# Fitting an antibody to an acidic site on a VOC family protein

How can an antibody grip a surface where carboxylates lie beside hydrophobic patches? Charged groups give up water reluctantly unless offered a polar partner, while nonpolar groups need close packing. This site, on a VOC family protein from an unclassified Shimia, poses both problems. The structures here are models, so read every effect on binding as a prediction, not a measurement.

Target sequence, possibly one domain of the protein: MALAALTNIITLSISVSDRHASAAWFEEKLGFTLRYHLDDVGWSELNTKTDGVILGMGEQAEPKPGNCVPVFGVEDMEAARSALEAANVRFDGPTQEIPEMVKLATFYDPDNNAFMLAQDLSSQ

Starting antibody Fv: VH: EVQLVESGGSVVQPGRALRLSCAASGITFSKYFMYWVRQAPGKGLEWLGVILFSGSKAYYADSVKGRFTISRDNSKNTLYLQMNSLRIEDTAVYYCAKAEDNFFNLYALLDVWGQGTTVTVSS VL: QSVLTQPRSVSGSPGQSVTISCTGTSSVLGGDSYVSWYQQHPGKAPKFMIYDNYKRASGVPDRFSGSKSGNTASLIISGLQAEDEADYYCSSDIRFLVLVFGGGTQLTVL

Predicted starting complex, target first:
């Protein structure tokens, strides 16, 4: 029985130096398509060729290689986080929230690989 | 290498307006949230507000909301603070600061500060 | 008044350790909250010292450390040196990008 109730969407998140250039690169090389750009928070999403898999790009001045973090969707962040913490899953700090957009929380597996939970707060 | 330099501080009368500037160098300015913080003489630090990457959104402390406006010009690497209806209690050193913010790390960790510019409001 | 409470002053002798406390309500400092610490010498801008409760900013000496237990964060300075004489401020995000500072603590090295 799973402790956290995940949705059927996974976002593969990476950090890039130029989201618009990267979106064009992925379109040309892999056939991904733009979902949207959110320039005020430096975030973009692309549809991949795999149903249920999204590529998310966060803009950073100096991104480092190997920066991909899998992001699992949840409908109830508080419930999922509480269940995982009760089972001794380690989280990195408080749940972050961008109002009316998303809640985010980072957790680690036993080998310290980073993963995230995301709860969509948008009306869409 | 990263530098923030505030300017525009002066002595003004209550009720007047003043605009402060903060020039940034050594960074890709548009990729950072920018902050204003002030410090009244002999007092502690007071957060005033933050402006997001494109400048279309800003958030303010209750003490200045409605009187102060934060803006930015990313083509000039410059942050602004427009201060209207100045009061004696607005007398302070005004600092600009930047944080290492991105979509996944939205804590206000103010890692680089300017040297400050002094505003004195007196009748 | 700030929602983060610090002692007005602390003092210590060279080579000793001092602790500066920062206390808030459970809604501000409880649970998973993160605290940062800033140092300010007279006439200078604040300097970023500690983040995420215990991590040192780049270039900060190992003698500075931080911790948080319950609703109280602590900045610990071991091997106290004369140049550590300064004002120290804690800070936390009370919500998305809304920052609060403690009232500040004046450290005197005697």
């Amino acid at each position: 029985m799973a402790l956290a109730a995940l949705t059927n969407i996974i976002t593969l998140s990476i950090s890039v130096s130029d989201r618009h250039a990267s979106a064009a690169w992925f379109e040309e090389k892999l056939g991904f398509t733009l979902r949207y750009h959110l320039d005020d928070v430096g975030w973009s999403e692309l549809n991949t060729k795999t149903d249920g898999v999204i590529l998310g790009m966060g803009e950073q001045a100096e991104p480092k290689p190997g920066n991909c973090v899998p992001v699992f969707g949840v409908e109830d962040m508080e419930a999922a986080r509480s269940a995982l913490e009760a089972a001794n899953v380690r989280f990195d700090g408080p749940t972050q929230e961008i109002p009316e957009m998303v809640k985010l929380a980072t957790f680690y597996d036993p080998d310290n690989n980073a993963f995230m939970l995301a709860q969509d707060l948008s009306s869409q | 290498e990263v530098q923030l330099v505030e300017s525009g501080g002066s002595v003004v009368q209550p009720g007047r307006a003043l605009r402060l500037s903060c020039a940034a160098s050594g960074i890709t300015f548009s990729k950072y949230f920018m902050y204003w913080v002030r410090q009244a003489p002999g007092k502690g630090l007071e957060w005033l507000g933050v402006i997001l990457f494109s400048g279309s959104k800003a958030y303010y402390a209750d003490s200045v909301k409605g009187r102060f406006t934060i803006s930015r010009d990313n083509s000039k690497n410059t942050l602004y603070l427009q201060m209207n209806s100045l009061r004696i209690e607005d007398t302070a050193v005004y600092y600009c600061a930047k944080a290492e913010d991105n979509f996944f790390n939205l804590y206000a960790l103010l890692d680089v500060w300017g040297q400050g510019t002094t505003v004195t409001v007196s009748s | 008044q700030s929602v983060l409470t610090q002692p007005r002053s602390v003092s210590g002798s060279p080579g000793q350790s001092v602790t500066i406390s920062c206390t808030g309500t459970s809604s501000v400092l409880g649970g998973d909250s993160y605290v940062s610490w800033y140092q300010q010498h007279p006439g200078k801008a604040p300097k970023f010292m500690i983040y995420d409760n215990y991590k040192r900013a780049s270039g900060v000496p190992d003698r500075f450390s931080g911790s948080k237990s319950g609703n109280t964060a602590s900045l610990i300075i071991s091997g106290l040196q004369a140049e550590d004489e300064a004002d120290y401020y804690c800070s936390s995000d009370i919500r998305f990008l809304v920052l609060v500072f403690g009232g500040g603590t004046q450290l005197t090295v005697l």

Numbering runs sequentially along each chain. Antibody residues carry the label VH or VL, and unlabelled residues belong to the target.

At the start, CDR-H1 meets Ser17, Glu59 and Ala61, and CDR-H2 lies against Asp40. CDR-H3 covers a hydrophobic patch around Trp43 and Ile98, while VL reaches Arg81 and the stretch from Asp92 to Pro99. Each step mutates the working design, the best so far, and is compared with it.

Step 1. The model says VH N102Y+L106V leaves the interface about as strong as before. In CDR-H3, VH Asn102 only grazes Glu59 and Gln60, whereas tyrosine rests against Gln60. Shortening VH Leu106 exchanges contact with Ile98 for Gln96, and two neighbouring contacts lapse. Gains and losses plausibly cancel, and the starting design stays.

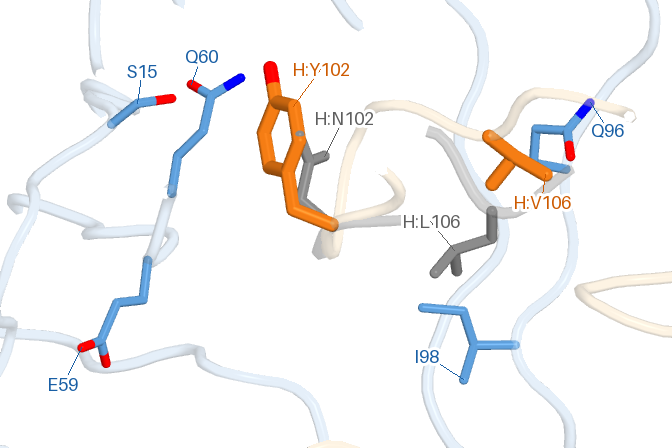
VH N102Y+L106V near Gln60, Gln96 and Ile98, with old side chains gray, new ones orange and target residues blue. The close-ups each come from a single predicted structure, whose polar contacts are dashed; some don't hold up in repeat predictions, and the text doesn't count them.

Step 2. For VH K31R+L52I+F103Y, predicted affinity is severely compromised. Beforehand, VH Lys31 pairs with Glu59, VH Leu52 touches Asp40, and VH Phe103 sits among Val41, Trp43, Ile98 and other nonpolar residues. The variant finds no reliable placement, so its contacts cannot be read. Each change looks conservative, yet the combination is dropped.

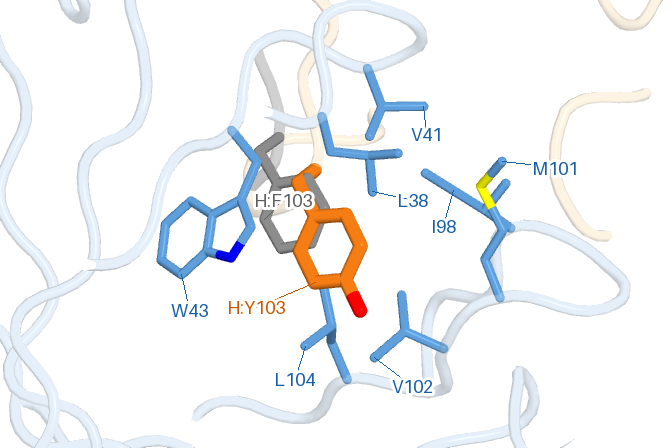
VH F103Y with Val41, Trp43, Ile98 and Leu104.

Step 3. Modelled with the target, VH S56M+F104Y appears to be a weaker binder and is set aside. Methionine cannot replace the side-chain hydrogen bond from VH Ser56 to Asp40. Tyrosine adds a hydroxyl where VH Phe104 nestles against Ser13, Trp43, Leu104 and Met116. Either could be costly, but the modelled complex is too uncertain to say.

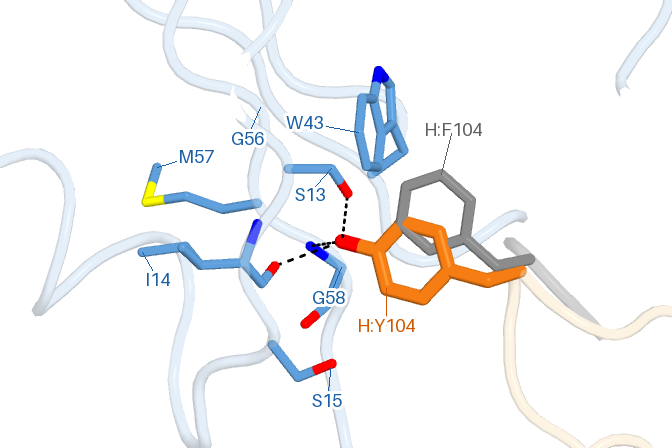
VH F104Y with Ser13, Ser15 and Trp43.

Step 4. With VH F53R+Y107R, computed affinity goes up, and this becomes the working design. In CDR-H2, VH Arg53 keeps the phenylalanine's packing along Asp40, Val41 and Gly42, adding a backbone hydrogen bond with Asp40 and a salt bridge to Glu59. In CDR-H3, VH Arg107 gives up the tyrosine's hold on Pro94 and Gln96. The new charge pair is the likelier source of the gain, though it is not tested alone.

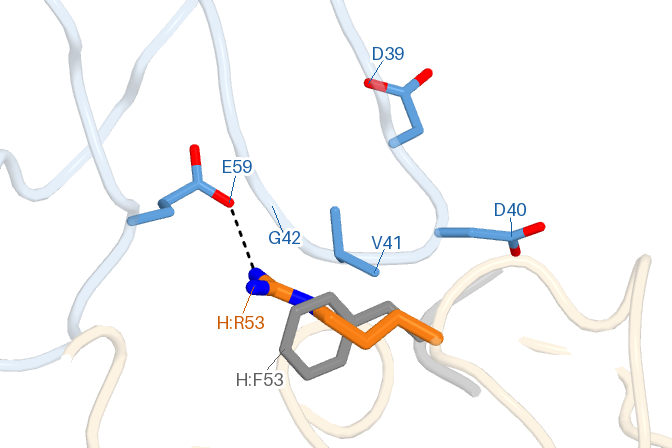
VH F53R with Asp40, Val41, Gly42 and Glu59.

Step 5. The predicted effect of VH K31Y+S54A on binding is favorable, and both mutations are kept. Like the lysine, VH Tyr31 hydrogen-bonds to the Ser17 backbone, but its packing extends from Glu59 across Gln60 and Ala61. VH Ala54 trades a side-chain hydrogen bond to Asp40 for packing against Asp39 and Asp40. VH Gly55 and VH Ser56 gain backbone hydrogen bonds to Asp40, suggesting that the loop now cradles it better.

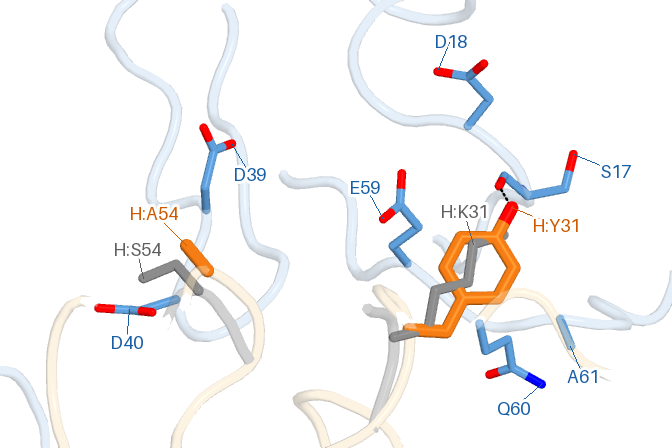
VH K31Y+S54A with Ser17, Asp39, Asp40, Glu59, Gln60 and Ala61.

Step 6. The prediction places VH R53H+N102L+F104T far below the working design, which stands. Histidine, shorter and mostly neutral, is a poor substitute for the arginine pairing with Glu59. Threonine removes the ring that meets Trp43, and leucine replaces a marginal contact. These readings are inferences, since no dependable complex emerges.

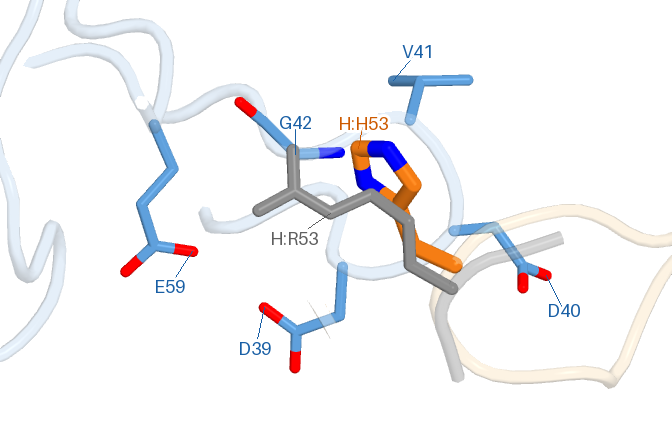
VH R53H with Asp40, Val41, Gly42 and Glu59.

Step 7. The model says VH F103P + VL Y34K leaves binding roughly unchanged, so neither is adopted. VH Pro103 abandons the hydrophobic patch for Gly58 and Gln60. In CDR-L1, VL Lys34 replaces the tyrosine's hydrogen bonds to Asp92 and Gly93 with a salt bridge to Asp92. That bridge, or a new hydrogen bond from VH Asp101 to the Ala61 backbone, may offset the lost packing.

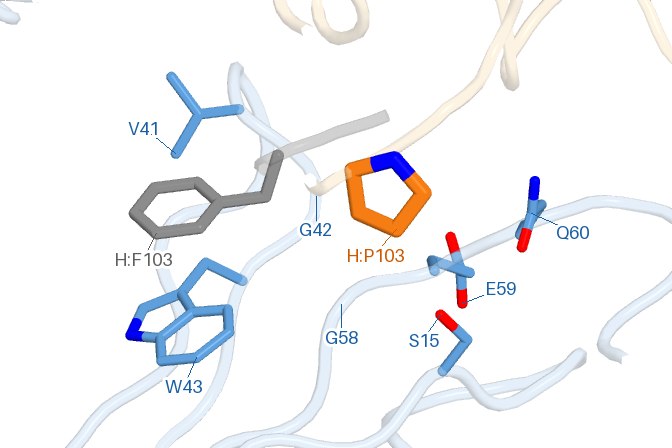
VH F103P with Val41, Trp43, Gly58 and Gln60.

Step 8. For VH F103E+L106M, predicted affinity is essentially unaltered, and the working design stays. VH Glu103 leaves the nonpolar patch and merely skims residues around Gln60. VH Met106 loses a backbone hydrogen bond to Gln96 but spreads over Gln96, Ile98 and Leu104, perhaps compensating. A ring at VH 103 thus seems dispensable in some combinations.

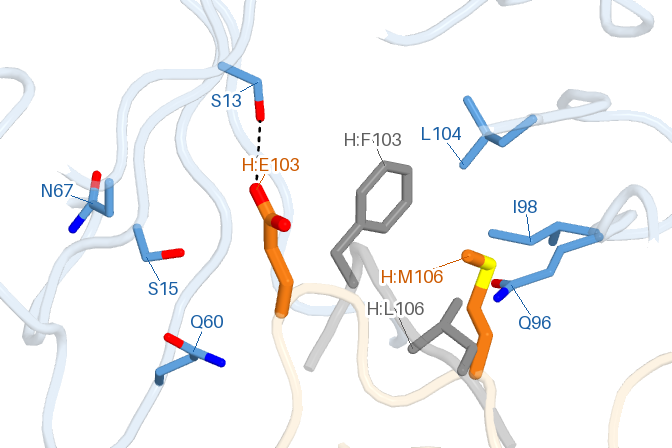
VH F103E+L106M with Gln60, Gln96, Ile98 and Leu104, the old binder superimposed on the new pose.

Step 9. In the modelled complex, VH Y31K+F33V seems a weaker binder and is discarded. VH Lys31 retains Ser17 and Glu59 but no longer covers Gln60 and Ala61. VH Val33 loses the phenylalanine's faint touch on Asp40, and CDR-H3 contacts shift too. The result fits a preference for tyrosine's broad face at VH 31.

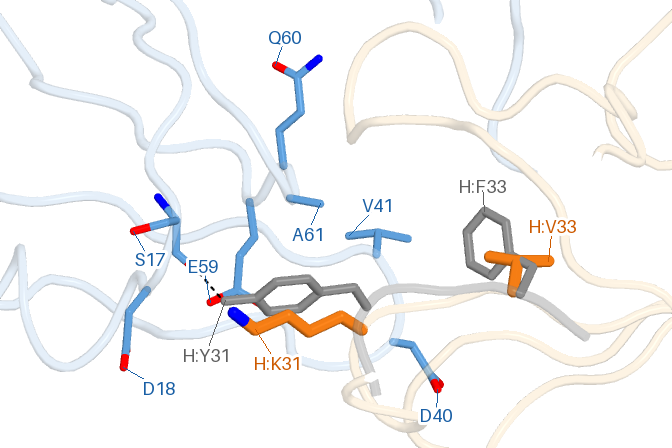
VH Y31K+F33V with Ser17, Asp40, Glu59, Gln60 and Ala61.

Step 10. With VH Y31K+N102A+F103P, computed affinity drops sharply, and none is kept. VH Lys31 touches only Ser17 and Ala61, VH Ala102 just brushes Gln60, and VH Pro103 again leaves the hydrophobic patch. The proline is tolerated in step 7, but here CDR-H1 also loses packing and there is no VL Lys34, so the losses may accumulate.

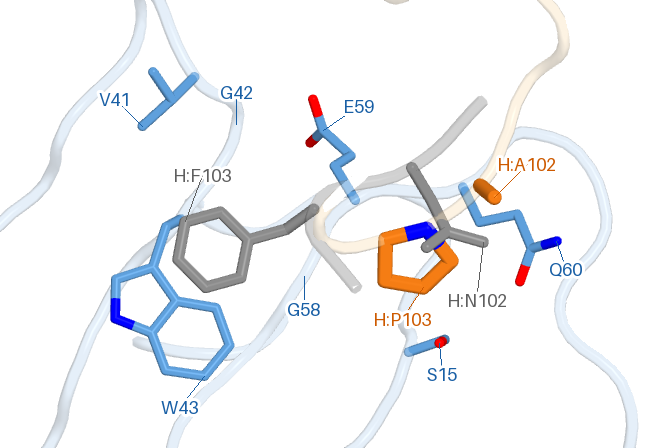
VH F103P+N102A with Val41, Trp43, Gly58 and Gln60.

Step 11. The predicted effect of VH S56K+R107Y is beneficial, making this the working design. VH Lys56 loses serine's side-chain hydrogen bond but keeps the backbone one and lies against Asp40. Its charge may suit these acidic surroundings, although no salt bridge appears. Restored VH Tyr107 packs against Pro94 and Gln96, where arginine hardly reaches Gln96. This hints that the gain in step 4 comes despite VH Y107R.

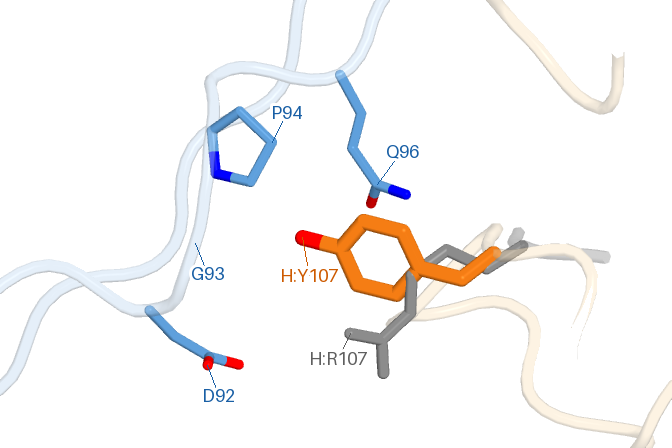
VH R107Y with Pro94 and Gln96.

Step 12. The prediction puts VH L52K+G55N below the working design, so both are dropped. VH Lys52 touches Asp40 as leucine does, without forming a salt bridge. VH Asn55 loses glycine's backbone hydrogen bond to Asp40, and the neighbouring VH Ala54 and VH Lys56 loosen their grip. Glycine may permit a turn that asparagine disturbs, and extra positive charge is evidently not enough.

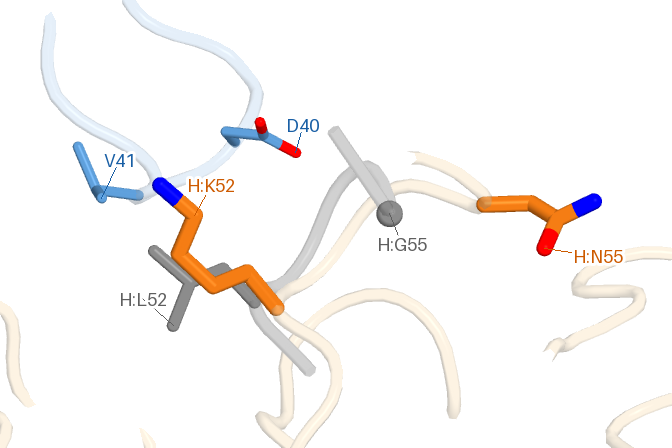
VH L52K+G55N with Asp40 and Val41.

Step 13. The model says VH Y31G+R53Y greatly weakens the interface, and the pair is rejected. VH Gly31 loses all the tyrosine's contacts. VH Tyr53 preserves the packing from Asp40 to Gly42, but lacks arginine's charge and its hydrogen bond to the Glu59 backbone. Both mutations withdraw a partner from Glu59, which may explain the size of the drop.

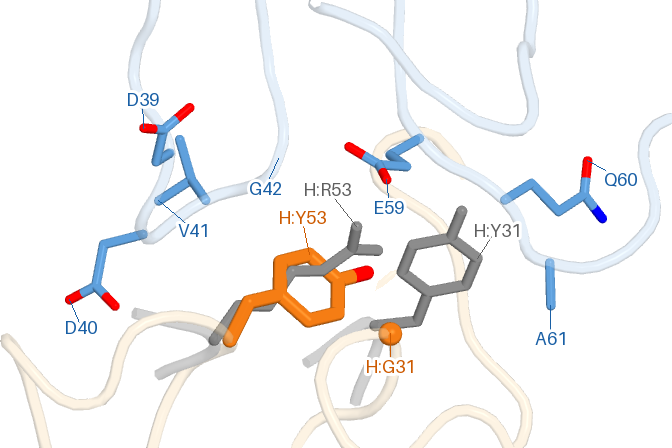
VH R53Y+Y31G with Asp40, Gly42, Glu59, Gln60 and Ala61.

Step 14. For VH S30R+R53K + VL Y54N, predicted affinity is improved, and all three are kept. Where serine makes no lasting contact, VH Arg30 bonds to the Ser17 backbone and forms a salt bridge with Glu59. VH Lys53 holds Asp40 and Val41 but releases Gly42 and Glu59, so CDR-H1 appears to take over that acid. VL 54 has no stable contact before or after, leaving its role unexplained.

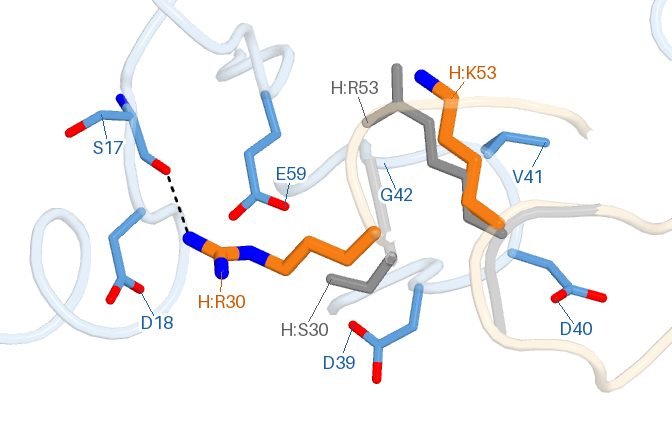
VH R53K+S30R with Ser17, Asp40, Val41 and Glu59.

This design is the best overall, with a confidently modelled interface and far better predicted binding than the start. It carries VH S30R+K31Y+F53K+S54A+S56K + VL Y54N.

Final Fv: VH: EVQLVESGGSVVQPGRALRLSCAASGITFRYYFMYWVRQAPGKGLEWLGVILKAGKKAYYADSVKGRFTISRDNSKNTLYLQMNSLRIEDTAVYYCAKAEDNFFNLYALLDVWGQGTTVTVSS VL: QSVLTQPRSVSGSPGQSVTISCTGTSSVLGGDSYVSWYQQHPGKAPKFMIYDNNKRASGVPDRFSGSKSGNTASLIISGLQAEDEADYYCSSDIRFLVLVFGGGTQLTVL

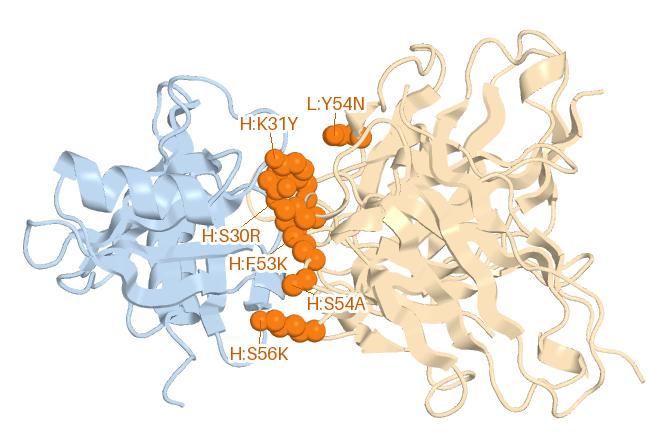
The final complex, with the target pale blue, the antibody pale orange and side chains that differ from the start as orange spheres.

What does this target want? Since mutations come in groups, single-position preferences remain inferences. The predictions favor a cation that reaches Glu59, finally VH Arg30, beside a broad ring at VH 31 covering Glu59 through Ala61. Around Asp40, they favor backbone hydrogen bonds from VH 53 through 57, with arginine or lysine at VH 53, alanine at 54, glycine at 55 and lysine at 56.

The remaining contacts are largely aromatic. VH Phe103 and VH Phe104 meet Trp43, though the first can be replaced in some combinations. VH Tyr107 covers Pro94 and Gln96, VL Phe96 covers Ile98 and Pro99, and VL Tyr34 hydrogen-bonds to Asp92. VL Asp32 adds a salt bridge to Arg81.

The predictions disfavor combinations that remove the ring at VH 31, put histidine or tyrosine at VH 53, replace VH Phe104, or disturb the CDR-H2 turn around Asp40.